Target, a DNA alkylation repair protein from Bacillaceae (possibly a single domain): MNSYIQELVNVYSKHTDVEYAEWSKKYLRNQFEFLGIRSPIRRTLTKQFMKEHGLPTESNRKDIILMLWDLPEREYQKAALDILEKEKKNLCAEDMPWLVNLIVSK

Starting design, an 88-residue minibinder: MSEKELKKIKKFLRKEMLEILKRLLKLFNALAKEWLKRLEKKMDKSPDNDKGRERAKAKIKEILKFKKFVDEKVRRRMKLYLEEDEED

A model of the two together, with the target as the first chain:
Amino acid sequence: MNSYIQELVNVYSKHTDVEYAEWSKKYLRNQFEFLGIRSPIRRTLTKQFMKEHGLPTESNRKDIILMLWDLPEREYQKAALDILEKEKKNLCAEDMPWLVNLIVSK
Amino acid sequence: MSEKELKKIKKFLRKEMLEILKRLLKLFNALAKEWLKRLEKKMDKSPDNDKGRERAKAKIKEILKFKKFVDEKVRRRMKLYLEEDEED
């Protein structure tokens, strides 16, 4: 697993609320996966992570976003969006095909 | 669990699904708008026979094609989510 993603997974996993995750999953009949991190906490964790570890490099940006997008838990797709919004200036038209695939796949 | 509680949870998660889609669409549309703006400016400054002008013209066409595709797919998905929310 990519070290950038592994570190994000480590940060998120320390702040999971197992009962909240199971409660959400139970009420939705297992249709969605959750870590159980409430949104204000998740946003703070991701902001701190990006400040400490920076943003993806040009060479691994696509791979990092796609890997987060393919993780089962919803919090990771939200993290991918947080990163992409910070990367806005660094995205170019050649990124359009894989960005389109994100939109149509979820 | 009560039917009222289940209905609240379903609405919360529909909004959660819709929010990811809305954020991603907003980001894509902002990017496309900026890319089109820069390409059109480049074309306006280039001679008619310039190869750079022709490449910019082709890229504009590609971006518009993807934008149309995305708008259609997203509109269909958002309609599905909103119909379920109204019904409940």
């Amino acid at each position: 697993m990519n070290s950038y993603i592994q570190e994000l997974v480590n940060v998120y996993s320390k702040h999971t609320d197992v009962e909240y995750a199971e409660w959400s999953k139970k009420y939705l009949r297992n249709q969605f996966e959750f870590l159980g991190i409430r949104s204000p906490i998740r946003r703070t964790l991701t902001k701190q992570f990006m400040k400490e570890h920076g943003l993806p490099t040009e060479s691994n940006r696509k791979d990092i976003i796609l890997m987060l997008w393919d993780l089962p838990e919803r919090e990771y797709q939200k993290a991918a969006l947080d990163i992409l919004e910070k990367e806005k200036k660094n995205l170019c038209a050649e990124d359009m095909p894989w960005l389109v695939n994100l939109i149509v796949s979820k | 669990m009560s039917e009222k509680e289940l209905k609240k949870i379903k609405k919360f998660l529909r909004k959660e699904m819709l929010e990811i889609l809305k954020r991603l669409l907003k980001l894509f549309n902002a990017l496309a708008k900026e890319w089109l703006k820069r390409l059109e400016k480049k074309m306006d400054k280039s001679p008619d026979n310039d190869k750079g002008r022709e490449r910019a013209k082709a890229k504009i066409k590609e971006i518009l094609k993807f934008k149309k595709f995305v708008d259609e797919k997203v509109r269909r998905r958002m309609k599905l989510y909103l119909e379920e929310d109204e019904e409940d």

The site was largely helical, running from target Y27 and L28, past W69, L81 and the charged R74, K78, D82 and E85, to a hydrophobic stretch between L91 and V104. The binder covered it with two helices. All structures and binding effects were computed, not measured.

In round 1, the binder with I20L/W35V/K59Y was predicted to bind about as avidly as the starting baseline, which was retained. L20 traded target W69 for Q77. V35 kept only target A93, giving up C92, M96 and a hydrogen bond to the L91 backbone, and Y59 lost the salt bridge to target E94. Binder L31 newly reached target C92 and M96, perhaps compensating.

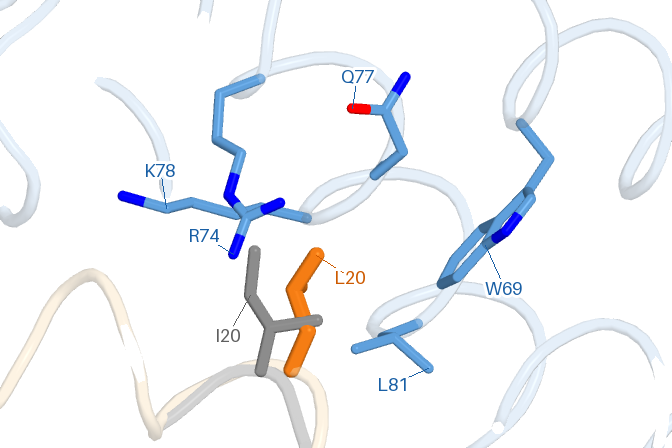
I20L beside target W69, R74, Q77, K78 and L81, with the old side chain gray, the new one orange and target residues blue. These views use one predicted model apiece and draw its polar contacts as dashes; the discussion ignores those that don't recur across predictions.

In round 2, L13R was predicted to come out far ahead and became the baseline. Leucine had rested against target L28. Arginine kept that contact, reached target R29 and hydrogen-bonded to the backbone of target Y27. Its long stem and polar tip probably suited this mixed surface well enough to outweigh the like charge of R29.

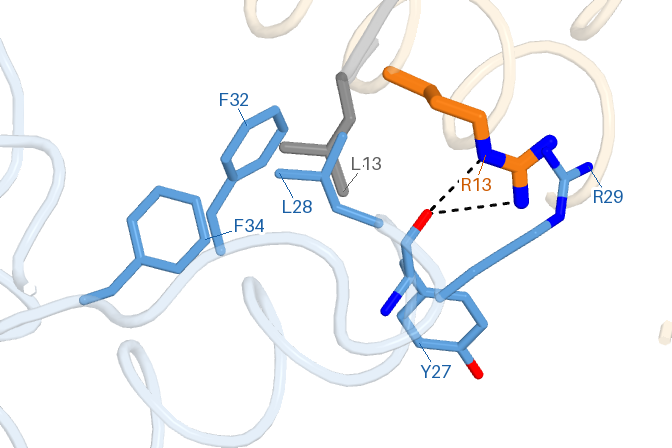
L13R with target Y27, L28, R29, F32 and F34.

In round 3, R23N gave a weaker predicted interaction than the baseline. Arginine had lain against target L81 and formed salt bridges with D82 and E85, whereas the short, neutral asparagine only grazed L81. Those bridges seemed to matter more than any repulsion from nearby target R42.

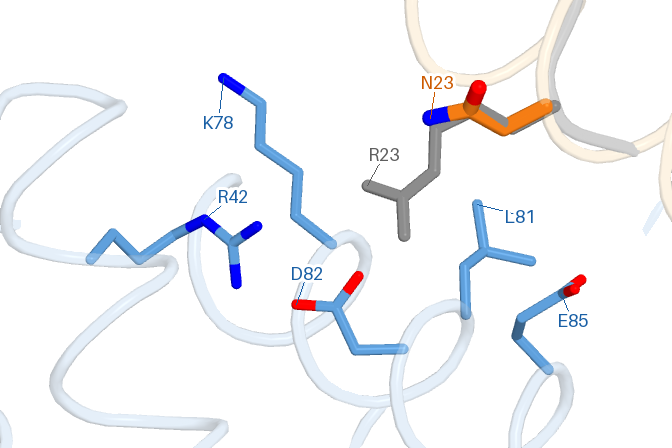
R23N with target R42, K78, L81, D82 and E85.

In round 4, I9D left predicted binding about unchanged and was not adopted. Aspartate stayed against target Y27 and added hydrogen bonds to it, but binder F12 lost target W23, S24 and L28, possibly cancelling the gain.

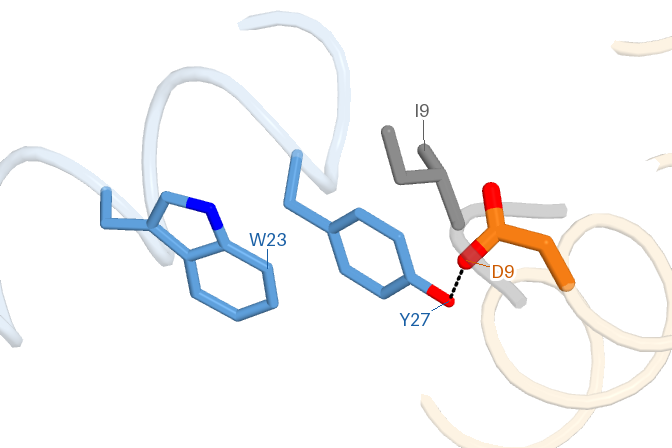
I9D with target W23 and Y27.

In round 5, K65M/V70N/D85A made the modelled hold neither tighter nor looser, and the baseline stood. Binder positions 65 and 85 had no persistent target contact before or after. N70 kept valine's contact with target I103 and added V100, which binder F66 and F69 lost.

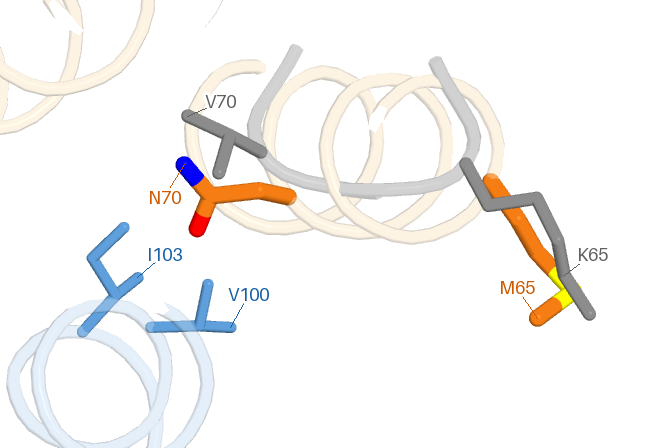
V70N and K65M, shown with target V100 and I103.

In round 6, the binder with R77K was expected to bind about as avidly as the baseline, so arginine stayed. Lysine preserved the hydrogen bonds to the backbone of target I103 and K106, suggesting that either long, basic donor could serve.

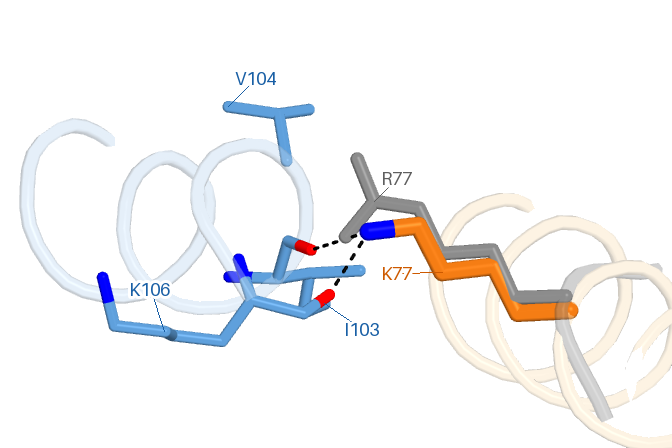
R77K with target I103, V104 and K106.

In round 7, E62F/F66Y/R77I was predicted to fall behind the baseline. F62 and Y66 both gained target P97, and Y66 retained M96 and V100. I77, with no side-chain donor, lost the bonds to the backbone of target I103 and K106, a plausible cost, though not one tested alone.

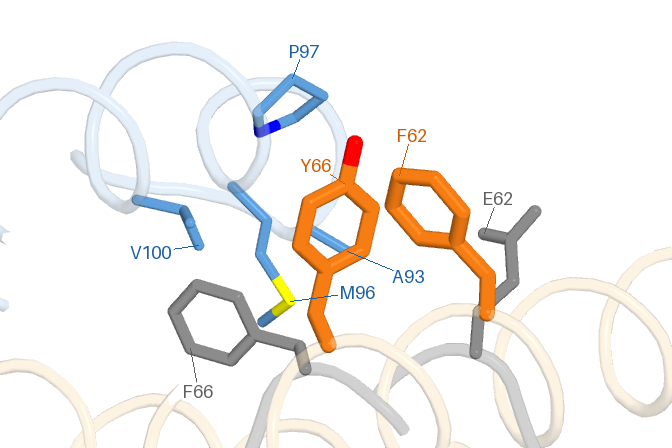
F66Y and E62F with target A93, M96, P97 and V100.

In round 8, E16R/L27Y/L31F formed a weaker computed interaction than the baseline. R16 forfeited glutamate's salt bridges and placed a positive charge near their former partners, target R74 and K78. Y27 of the binder added target L91 and L99, while F31 exchanged target K88 for C92, M96 and L99. The binder also shifted on the target, so either charge reversal or added bulk could have been responsible.

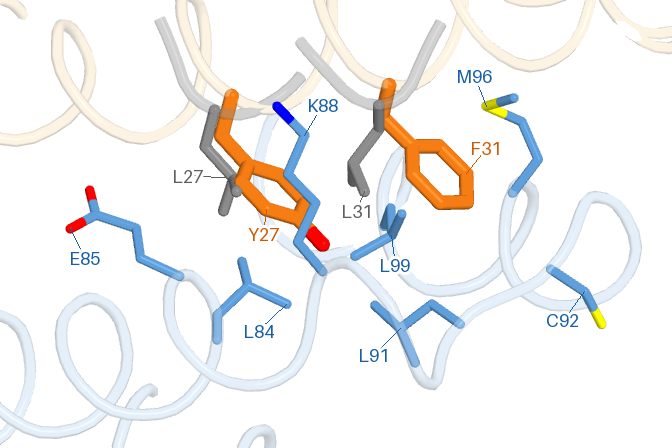
L27Y and L31F with target L84, E85, K88, L91, C92, M96 and L99.

In round 9, F28Y/R38K/I63L was predicted to make a far poorer binder than the baseline. Y28 kept target I103 but moved from L99 to M96 and V100, bringing a hydroxyl into nonpolar surroundings. L63 left target A93 and scarcely met M96, and K38 lost a marginal contact with target K89. Binder W35 also lost its hydrogen bond to target L91. Disturbed hydrophobic packing was a likely cause, but no mutation was isolated.

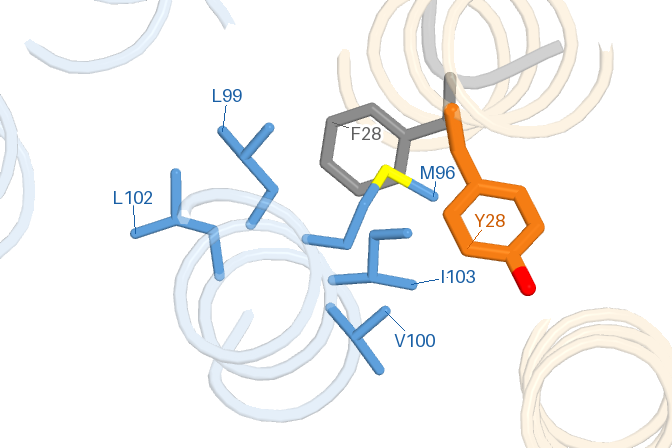
F28Y with target M96, L99, V100, L102 and I103.

In round 10, L27M/K59A/R77A loosened the predicted hold. Methionine reproduced leucine's contacts with target L84, E85 and K88. The alanines, however, no longer reached target A93 (from position 59) or the backbone of target I103 and K106 (from position 77). As in round 7, removing the donor at 77 may have contributed.

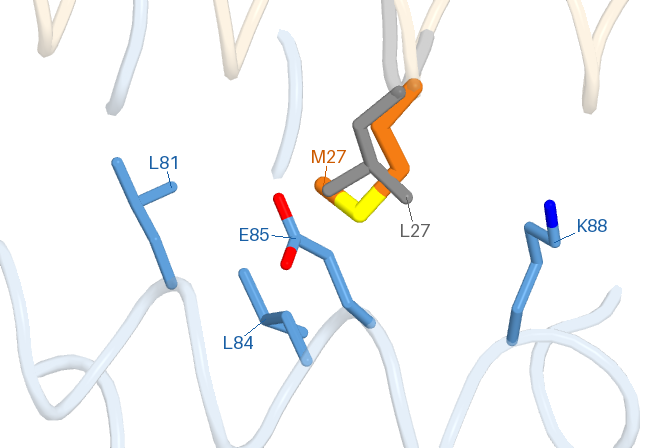
L27M with target L81, L84, E85 and K88.

In round 11, the binder with F66L was predicted to bind about as avidly as the baseline, which was kept. Leucine maintained contact with target M96 and V100 and added P97, so an aromatic ring appeared dispensable in this background.

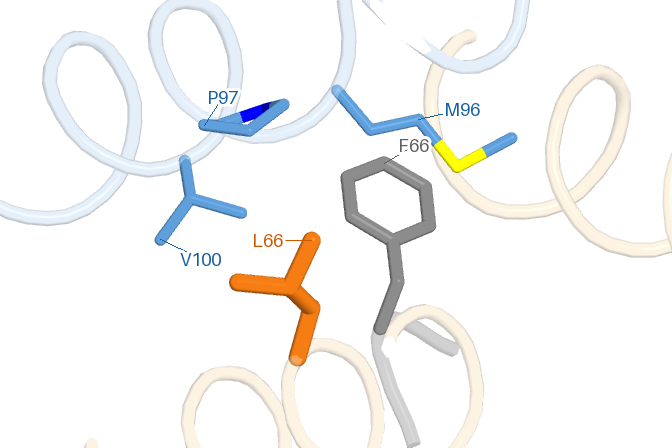
F66L with target M96, P97 and V100.

In round 12, F12K/I20V/K59A was expected to come out behind the baseline. Phenylalanine had covered target W23, S24 and L28, whereas K12 merely brushed target Y27. The smaller V20 lost target Q77 and K78, and A59 again lost target A93. Reduced nonpolar coverage offered a possible explanation.

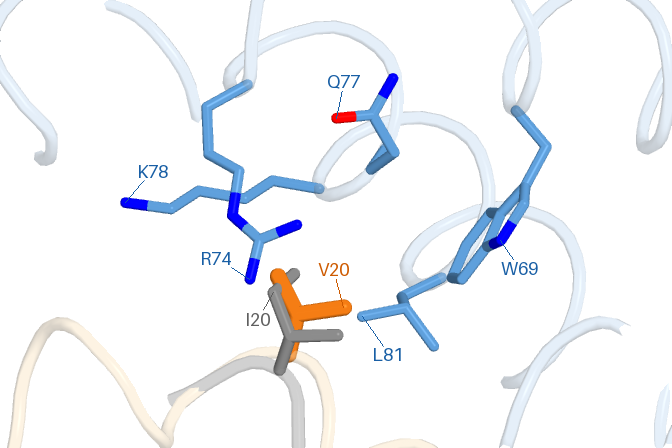
I20V with target W69, R74, Q77, K78 and L81.

In round 13, V70N/V74G/D85A gave a stronger predicted interaction and became the baseline. N70 still met target I103, G74 largely withdrew from it, and A85 remained off the interface. Binder L24, L25 and F66 gained target L102, I103 and L99, respectively. V70N and D85A had brought no net gain alongside K65M in round 5, so trimming position 74 may have let the helices settle differently, although V74G was never tried alone.

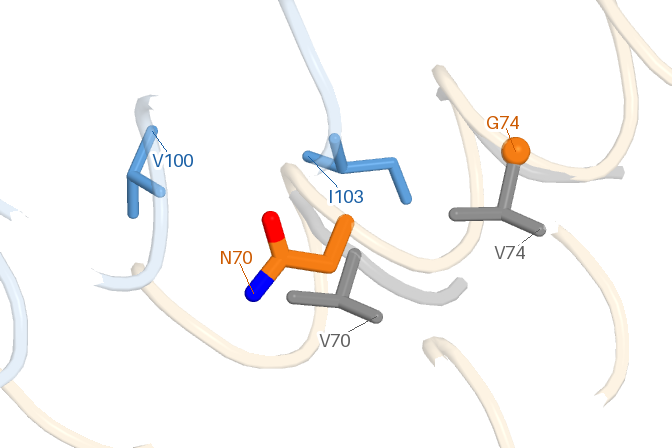
V70N and V74G with target V100 and I103.

In round 14, N70E was predicted to leave a far poorer binder than the new baseline. Glutamate lost the contact with target I103, as did binder L25, and binder I63 came away from target A93 and M96. This hydrophobic surface had accepted valine and neutral asparagine but apparently disfavored a negative charge.

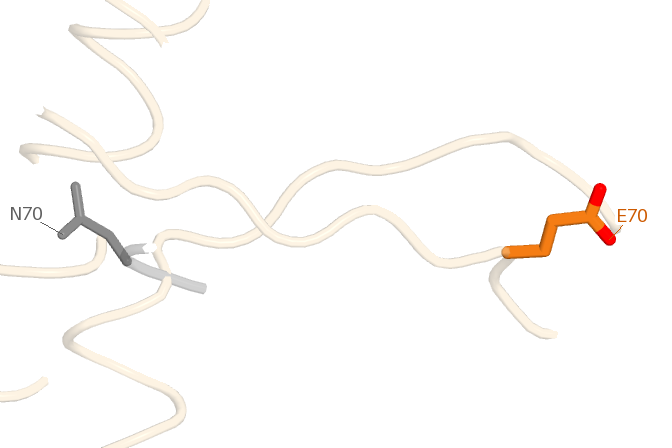
N70E, with the old binder superimposed on the new pose and no target residue near enough to draw.

In round 15, E16M/I20V/A32I loosened the modelled hold relative to the baseline. M16 stayed against target L28 and F34 but lost the salt bridges to R74 and K78 and a backbone hydrogen bond to R74. V20 lost target K106, and position 32 stayed out of contact. The result echoed rounds 8 and 12 without separating the effects of positions 16 and 20.

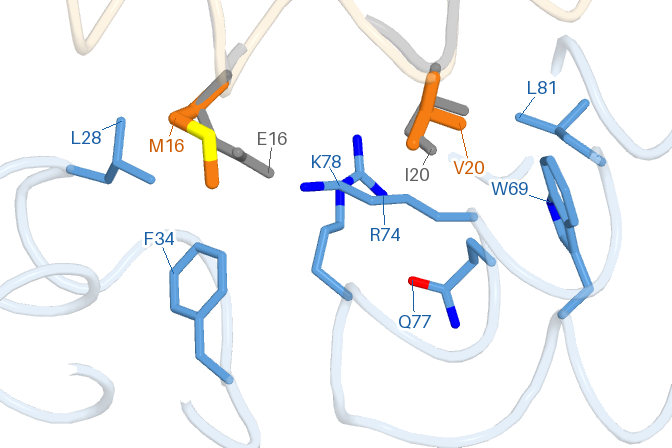
I20V and E16M with target L28, F34, W69, R74, Q77, K78 and L81.

In round 16, the binder with F66L/E84I/D88N was predicted to bind far less avidly than the baseline. L66 kept target M96 but lost L99 and V100. I84 gave up glutamate's hydrogen bonds with target R29 and Q31, N88 lost a faint contact with R29, and binder E16 lost its salt bridge to target R74. Removing acidic groups near R29 was a plausible cause, since F66L alone had been neutral, albeit on an earlier baseline.

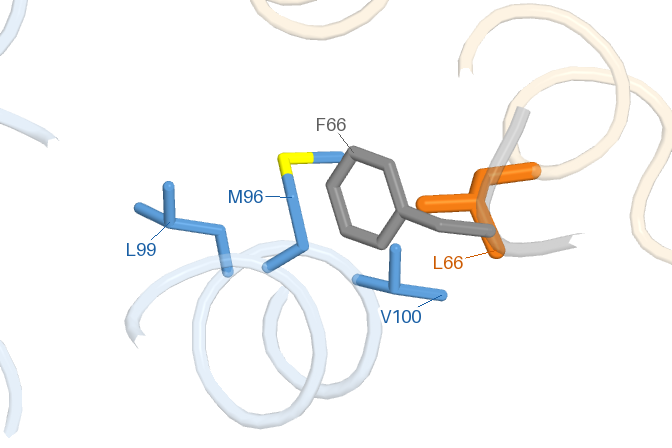
F66L with target M96, L99 and V100.

The best design was that of round 13, carrying L13R/V70N/V74G/D85A, and it was predicted to bind far better than the start.

Final sequence: MSEKELKKIKKFRRKEMLEILKRLLKLFNALAKEWLKRLEKKMDKSPDNDKGRERAKAKIKEILKFKKFNDEKGRRRMKLYLEEAEED

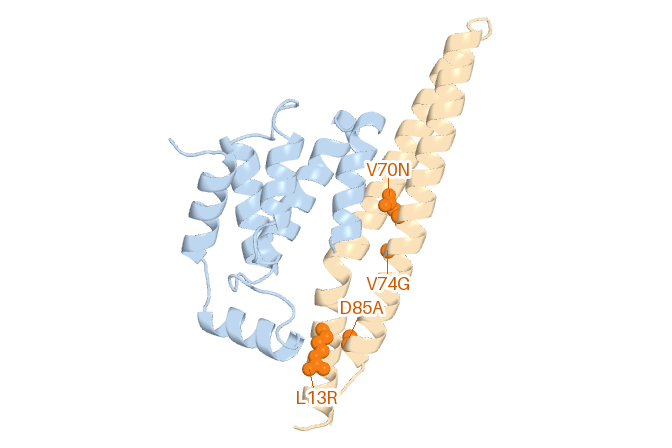
The final complex, with the target pale blue, the binder pale orange and side chains that differ from the start as orange spheres.

Overall, the predictions favored a hydrophobic binder face bordered by well-placed polar groups. Single mutations supported arginine at binder position 13, reaching the target Y27 backbone, and at 23, pairing with target D82 and E85. They also favored a neutral residue at 70 beside target I103, and allowed arginine or lysine at 77 and, in one background, phenylalanine or leucine at 66.

Combined mutations pointed less directly to glutamate at binder position 16, facing target R74 and K78, and at 84, facing target R29 and Q31. They likewise favored keeping binder F12 by target W23, isoleucine or leucine at 20 by target L81, and binder F28 and I63 along the target stretch from A93 to I103. The predictions most clearly disfavored glutamate at 70 and a short, neutral residue at 23. More tentatively, they argued against valine at 20, tyrosine at 28, nonpolar residues at 77 and loss of the acids at 16 and 84.